Side-chain substitutions in a minibinder against a YCII-related domain

The target is a YCII-related domain-containing protein from Actinomycetes.

Target sequence: MFHVLKSTYLQPPDIVNQTRPAHLEWLKGEVAAGRIVLAGRLEDETGAVLITGDISADEARAIVDDDPYTAAEVARYELTPFNGAFRAPGL

Starting binder sequence: SKEDEKRFEEIVEAFVKLFALARKLSRELYKATGKVYLKFLKKHKEGKVNLKKFLEKLKELEKAFEEGDKERARKVLEEMVEVLNQ

Backbone model:
């Protein structure tokens, strides 16, 4: 299954921004491994959306739990599985 | 001050590595690192952190993580909370 990982920020923007380098280091690793295939901050900057590759629900949970934003309670995630029936080349 | 700004930036940058190291050691230590980090940021925002002392403890934590010494890491995290409570 593919997963939508929707984060909501729990801290003010200065704390979110100060934590972003650690978050990006984690994200870089997940993208390099192909576990996350697309990620971006919401237009209103209240959170972000990340899209996983075809992975298990347990793997998707492990991905969000390993995010420094989760560990520091800077963000929380909502996970929504979907079947990925139509995919761009390389997914 | 300029020295305090440098120390703050050094502490935040060091946490990038510390999150990665703690994640490999245990879920407990990873969550504890996150709690100390957030408390640090909030206390610093209030101007209530001895940055020199906290950075010294942060370096001790990094060494404990690199050595895989979970018990020492737990003790150092407790000491870091004590620095933040001063």
């Amino acid at each position: 299954m593919f997963h939508v990982l929707k984060s909501t920020y729990l801290q003010p923007p200065d704390i979110v921004n100060q934590t972003r380098p650690a978050h990006l280091e984690w994200l870089k690793g997940e993208v390099a491994a192909g576990r996350i295939v697309l990620a971006g901050r919401l237009e209103d900057e209240t959170g972000a959306v990340l899209i996983t590759g075809d992975i298990s629900a347990d793997e998707a949970r492990a991905i969000v739990d390993d995010d420094p934003y989760t560990a520091a309670e800077v963000a929380r995630y909502e996970l929504t599985p979907f079947n990925g029936a139509f995919r761009a080349p390389g997914l | 001050s300029k020295e305090d700004e440098k120390r703050f930036e050094e502490i935040v940058e060091a946490f990038v590595k510390l999150f990665a190291l703690a994640r490999k050691l245990s879920r407990e230590l990873y969550k504890a690192t996150g709690k100390v980090y957030l408390k640090f940021l909030k206390k610093h925002k209030e101007g209530k952190v001895n940055l020199k002392k906290f950075l010294e403890k942060l370096k001790e934590l990094e060494k404990a993580f690199e050595e895989g010494d979970k018990e020492r890491a737990r003790k150092v995290l407790e000491e870091m909370v004590e620095v933040l409570n001063q």

All structures and binding outcomes described here are computed predictions, not measurements.

The first trial makes two mutations, R27Y and Y37L, in the starting binder, which serves as the parent sequence until a variant outranks it. The binder's Arg27 forms a salt bridge with target Asp66 and a hydrogen bond to the backbone of Asp65. Its Tyr37 hydrogen-bonds to target Gln18 and Thr19 and lies against Thr19 and Ala72. The variant is predicted to bind far worse and is set aside. It has no reliably modelled complex, and the loss cannot be assigned to either mutation alone.

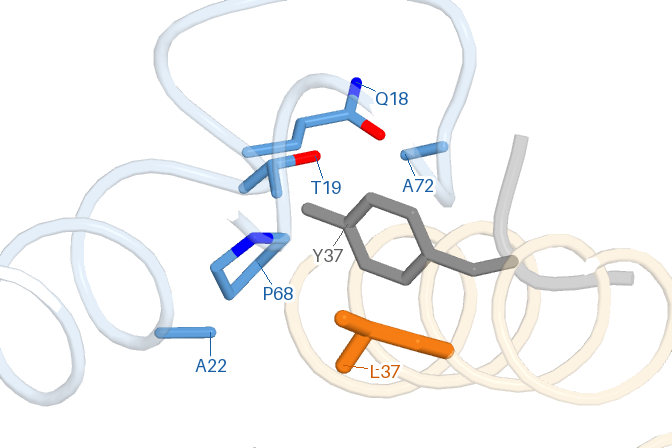
Y37L, with the old side chain in gray, the new one in orange, and target residues including Gln18, Thr19 and Ala72 in blue. In every panel, a dashed line is a polar contact in that particular model; only those that persist from model to model count as bonds in the text.

Trial 2 makes L38R, replacing a leucine that rests against target Gln11 and Ile15. Predicted affinity falls steeply, and Leu38 stays. The arginine cannot be placed with confidence, but a long, charged side chain is probably a poor partner for the nonpolar surface of Ile15.

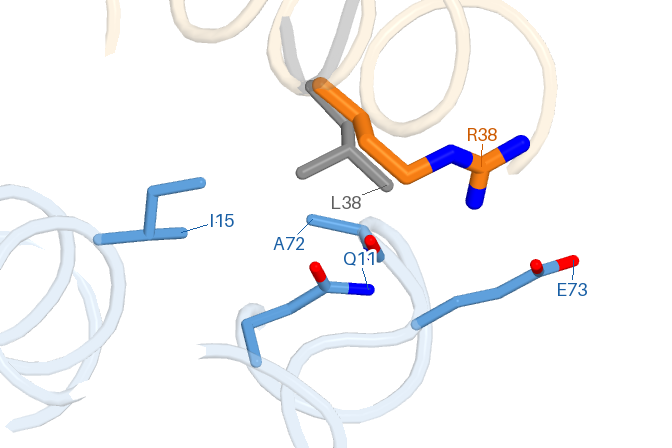
L38R, overlaid on the parent's pose, near target Gln11 and Ile15.

Trial 3, Y37F, removes the hydroxyl from the tyrosine that hydrogen-bonds to target Gln18 and Thr19. This variant ranks better and becomes the parent sequence. Phe37 keeps the contact with Thr19 but has none of the hydrogen bonds, and binder Arg23 also loses its bond to the backbone of target Asp66. The contacts alone do not explain the gain. One possibility is that the hydroxyl's bonds did not repay the cost of taking it out of water.

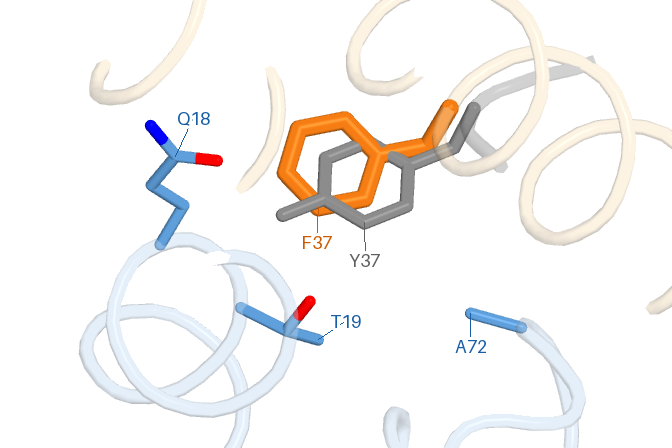
Y37F beside target Gln18, Thr19 and Ala72.

In trial 4, F19L changes a ring on the binder's first helix that sits against target Ala22 and Pro68. The result is a much poorer predicted binder, which is discarded. Leu19 only grazes those two residues, and a new hydrogen bond from binder Lys42 to target Gln11 does not make up the difference. Leucine is hydrophobic too, so the position seems to need the reach and broad face of the ring.

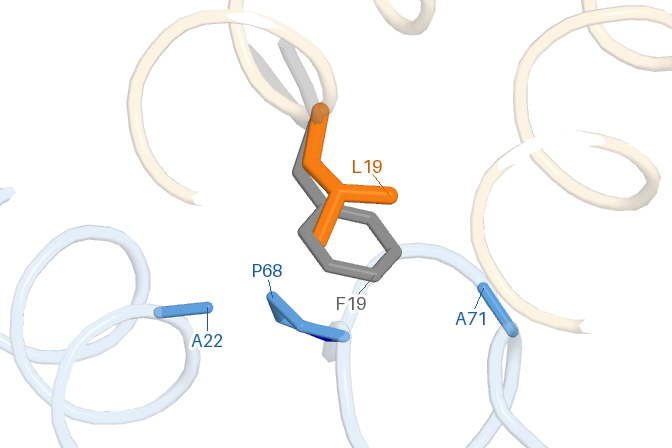
F19L with target Ala22, Pro68 and Ala71.

Trial 5 combines F19A with R27E, altering both the ring against target Ala22 and Pro68 and the arginine paired with target Asp66. The pair is predicted to be severely damaging and is not kept. No dependable complex emerges. Alanine would leave the ring's space empty, and glutamate would bring a negative charge toward an aspartate, so either could be responsible.

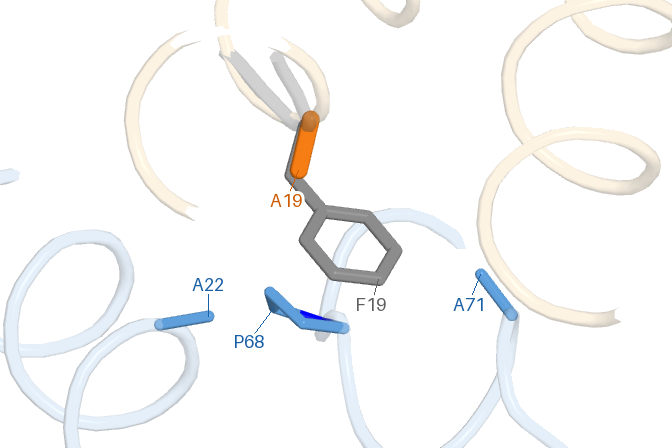
F19A, overlaid on the parent's pose, with target Ala22, Pro68 and Ala71.

Trial 6 pairs R27E with K45A. Both original residues form salt bridges, Arg27 with target Asp66 and Lys45 with target Asp14. The variant ranks far worse, leaving the parent sequence unchanged. Its binding geometry is uncertain, but removing two positive charges and adding a negative one plausibly spoils the match to this acidic surface.

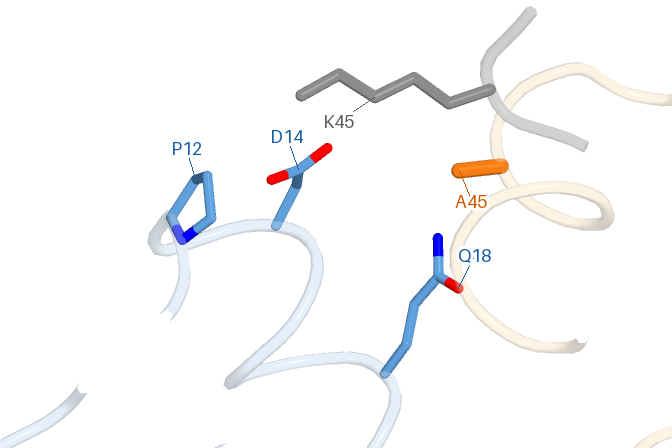
K45A near target Pro12, Asp14 and Gln18.

Trial 7 introduces G34A and R74K. Gly34, on the binder's second helix, scarcely reaches target Ala71 and Ala72, while Arg74, on its fourth, has no lasting contact with the target. Predicted affinity rises, and both mutations join Y37F in the parent sequence. The methyl group of Ala34 now fits against the two target alanines, binder Arg23 gains a salt bridge to target Glu25, and Lys74 stays out of the interface. The added packing is the likelier cause, although this trial does not separate the two mutations.

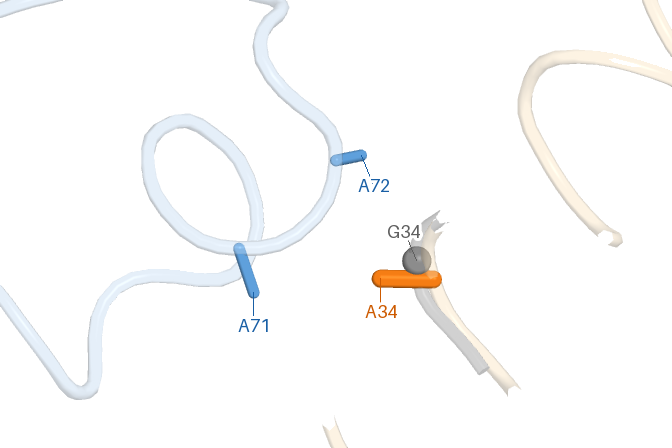
G34A opposite target Ala71 and Ala72.

Trial 8 tests Y30H. The binder's Tyr30 lies against target Asp66 and Ala71 and hydrogen-bonds to the Asp66 backbone. With histidine here the design is predicted to bind much worse, and the parent sequence stands. His30 touches the same two residues without making the hydrogen bond, which suggests that in this setting the shorter side chain cannot reach a backbone partner.

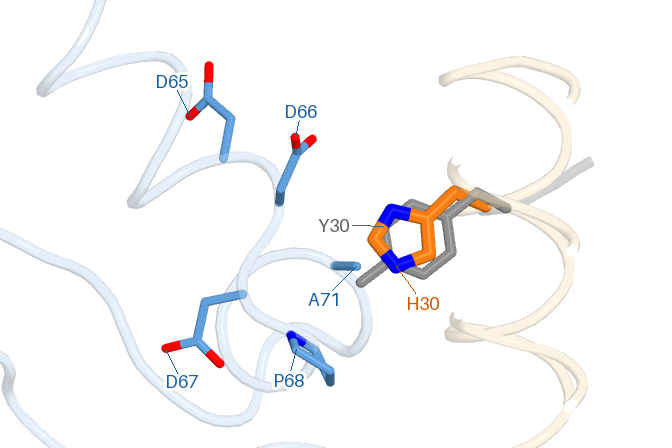
Y30H with target Asp65, Asp66 and Ala71.

In trial 9, R27S replaces the arginine that engages the backbone of target Asp65 and the charge of Asp66. The variant ranks worse and is dropped. Ser27 makes no consistent contact with the target, and the salt bridge between binder Arg23 and target Glu25 also disappears. Serine presumably lacks both the length and the charge to work with these aspartates.

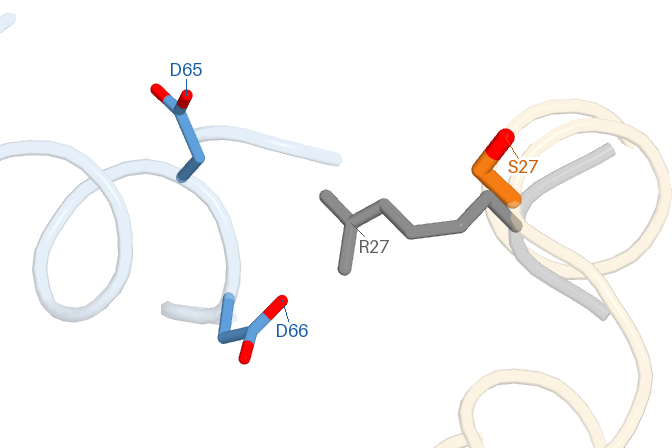
R27S near target Asp65 and Asp66.

Trial 10 makes F8S and R23K on the binder's first helix. Phe8 leans on target Gln18, and Arg23 touches target Asp66 while pairing with Glu25. Predicted affinity falls sharply, so neither mutation is retained. Ser8 loses hold of the target, Lys23 keeps the Asp66 contact without the salt bridge, and binder Phe19 slips off target Pro68. Several of these losses may add together.

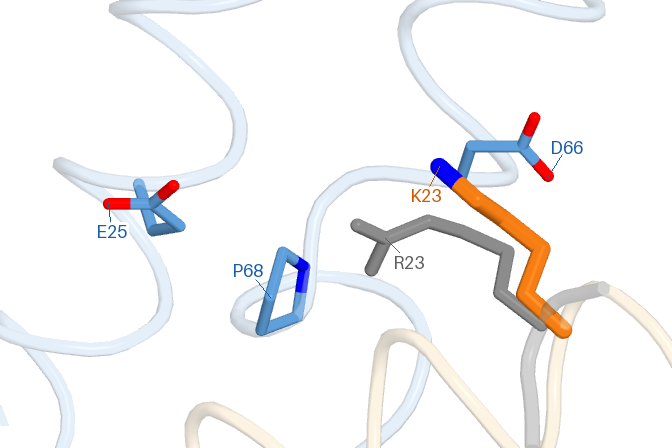
R23K with target Glu25, Asp66 and Pro68.

Trial 11 changes only the ring that meets target Gln18, through F8V. This is a poorer predicted binder, and Phe8 remains. Val8 makes only glancing contact with Gln18, probably because a short, branched side chain cannot cover the glutamine as a flat ring can.

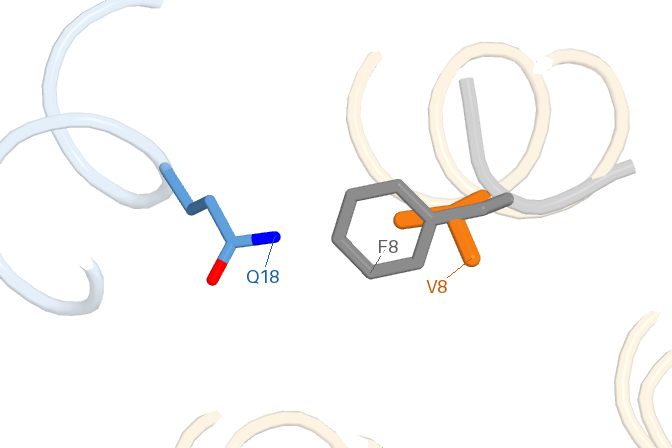
F8V beside target Gln18.

Trial 12 combines F8N with R23K, again altering the ring on target Gln18 and the arginine that meets target Glu25 and Asp66. The variant ranks far worse and is rejected. Asn8 forms a hydrogen bond to Gln18, while Lys23 again touches Asp66 without bridging to Glu25. The new bond may be a poor exchange for ring packing, or the lysine may carry much of the cost, and the two effects cannot be separated here.

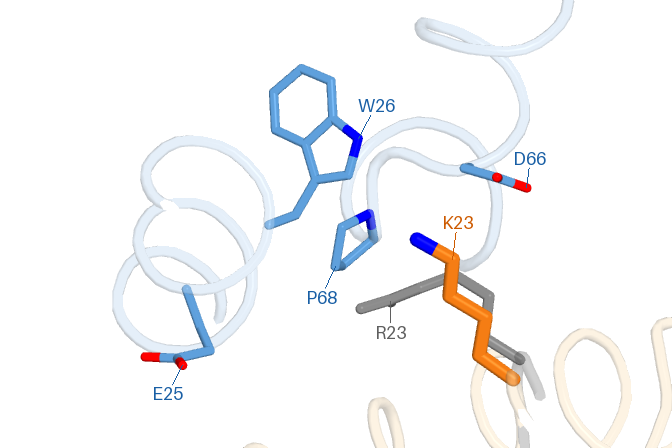
R23K among target Glu25, Trp26, Asp66 and Pro68.

In trial 13, A20S and A34I replace two binder alanines. Ala20 brushes target Glu25, and Ala34 sits against target Ala71 and Ala72. Together the mutations are predicted to be very damaging, and both alanines stay. The complex is too uncertain to read contacts from. A bulky isoleucine may well crowd a space that accommodates a methyl group, though a contribution from Ser20 cannot be excluded.

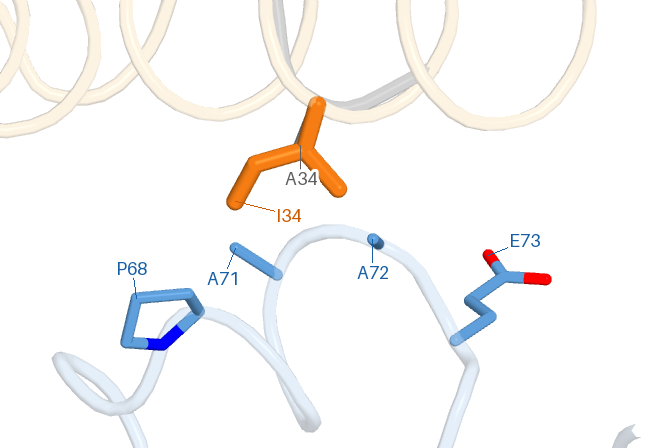
A34I, overlaid on the parent's pose, near target Pro68, Ala71, Ala72 and Glu73.

Trial 14 joins Y30H to K42S. In the parent sequence, Tyr30 contacts target Asp66 and Ala71, and Lys42 lies along target Ile15. The variant is predicted to bind far worse and is not carried forward. It settles into no trustworthy position on the target. Since Y30H alone is already very costly in this parent sequence, the result says little about Ser42.

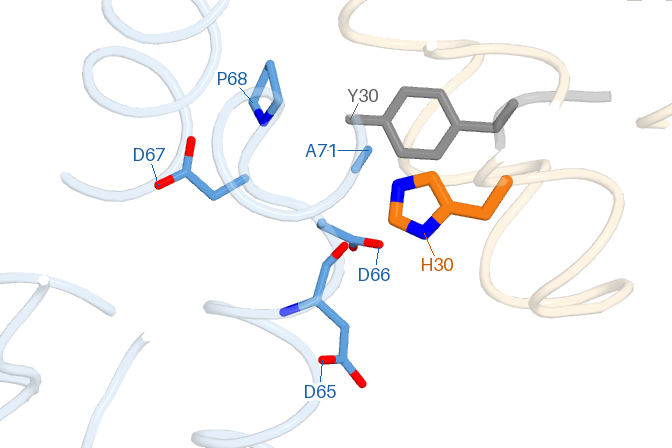
Y30H beside target Asp65 to Pro68 and Ala71.

Trial 15 alters two binder rings with Y30F and F37M. Tyr30 supplies the hydrogen bond to the backbone of target Asp66, and Phe37 rests on target Thr19. Predicted affinity falls a long way, and the parent sequence is kept. Without a credible complex, the explanation rests on chemistry: phenylalanine has no hydroxyl for the backbone bond, and flexible methionine may cover Thr19 less well than a rigid ring.

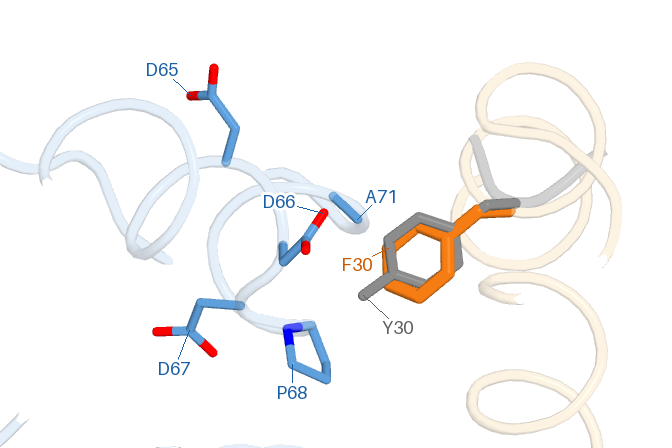
Y30F, overlaid on the parent's pose, with target Asp65, Asp66 and Ala71.

Trial 16 makes Y30L and L38Q, changing the tyrosine against target Asp66 and Ala71 and the leucine against target Gln11 and Ile15. This variant ranks much worse and is set aside. Its placement is unresolved. A leucine side chain at position 30 cannot hydrogen-bond, and glutamine at 38 would put a polar amide beside Ile15, so both mutations could contribute.

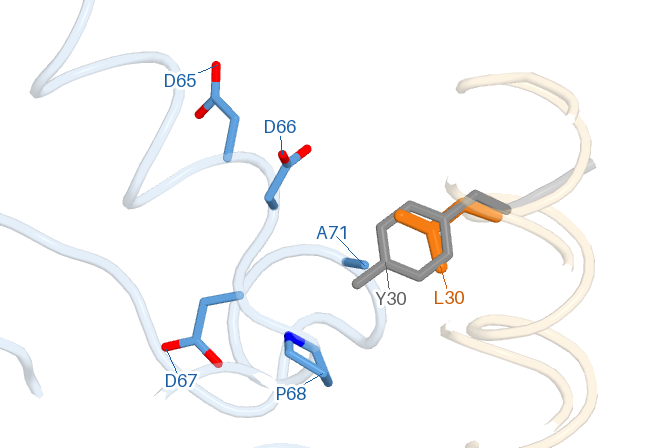
Y30L, overlaid on the parent's pose, near target Asp66, Pro68 and Ala71.

In trial 17, F19L accompanies K42M. The binder's Phe19 covers target Ala22 and Pro68, and its Lys42 touches target Ile15. The outcome is a far poorer predicted binder, and neither mutation is adopted. Both new side chains only skim their partners. Binder Lys35 gains a salt bridge to target Glu73, while binder Arg23 loses the one to target Glu25. As trial 4 suggests, the loss of the Phe19 ring may be enough to account for the result.

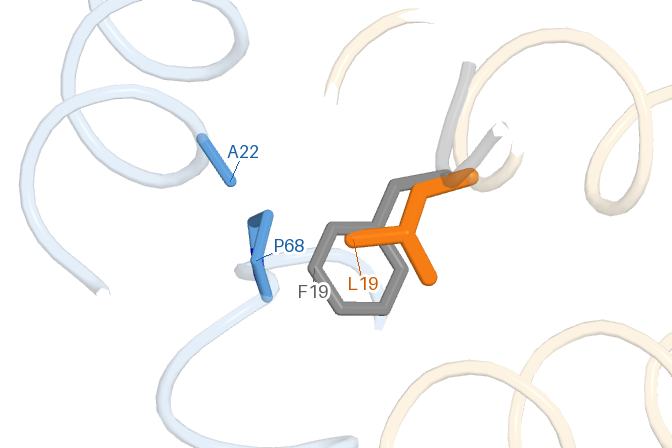
F19L opposite target Ala22 and Pro68.

Trial 18 combines Y30H with A34G. The binder's Tyr30 bonds to the backbone of target Asp66 and touches Ala71, while its Ala34, one helical turn away, meets target Ala71 and Ala72. The variant is predicted to bind better and becomes the parent sequence. His30 keeps the contacts with Asp66 and Ala71 and now hydrogen-bonds to the backbone of target Asp65. Gly34 has little contact with the two alanines, binder Phe37 gains contact with target Gln18, and binder Arg23 loses its bridge to target Glu25.

This variant differs from that of trial 8 only at position 34, so the glycine decides how the histidine design fares. Removing the methyl group may let the helix settle close enough for the shorter ring to reach the target backbone. The effects of neighbouring mutations need not add up.

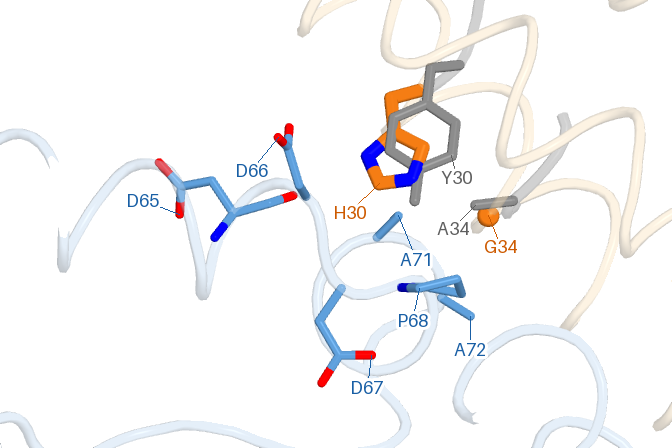
Y30H and A34G with target Asp65, Asp66, Ala71 and Ala72.

Trial 19 makes K42T, shortening the side chain that runs along target Ile15. Predicted affinity is about unchanged, and the parent sequence keeps Lys42. Thr42 hardly reaches Ile15, which suggests that this contact contributes little.

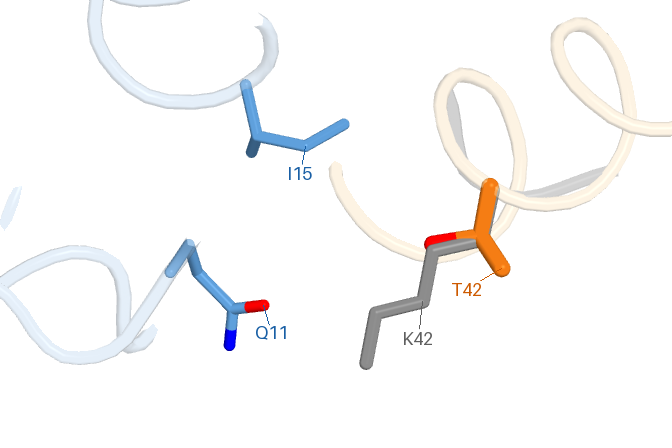
K42T near target Gln11 and Ile15.

The best design overall is the variant from trial 18. It differs from the start by Y30H, Y37F and R74K, ranks far better, and has a confidently predicted interface.

Final binder sequence: SKEDEKRFEEIVEAFVKLFALARKLSRELHKATGKVFLKFLKKHKEGKVNLKKFLEKLKELEKAFEEGDKERAKKVLEEMVEVLNQ

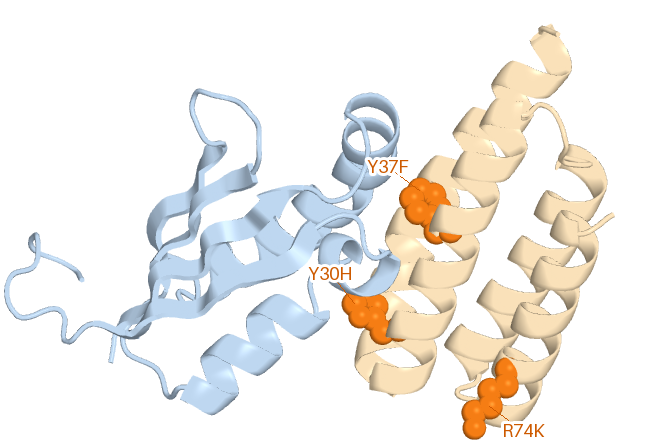
The whole final complex, with the target in pale blue, the binder in pale orange, and the side chains that differ from the start as orange spheres.

Against this target, the predictions favor aromatic and aliphatic side chains along the binder's first two helices. Phe19 covers target Ala22, Pro68 and Ala71, Phe8 meets target Gln18, Phe37 spans target Gln18 and Thr19, and Leu38 rests on target Gln11 and Ile15. The binder's Val16 and Leu41 add nonpolar contacts but were never varied. Smaller side chains at positions 8 and 19 are disfavored, as is arginine at 38, and phenylalanine is preferred to tyrosine at 37.

At binder position 30, the predictions favor a ring that can hydrogen-bond to the target backbone at Asp65 or Asp66, chosen together with a small residue at 34. Histidine with glycine ranks best, whereas histidine with alanine is to be avoided, as probably is a bulky residue at 34.

The predictions also favor keeping basic residues opposite the target's acidic ones. Binder Lys45 pairs with target Asp14, and binder Arg23 lies against target Trp26 and Asp66, though neither was mutated alone. Binder Arg27 outranks serine in the Tyr30 background, although it is not among the final design's contacts, and both variants with glutamate there rank far worse. Binder position 42 appears less demanding, with threonine predicted to be tolerated in place of lysine.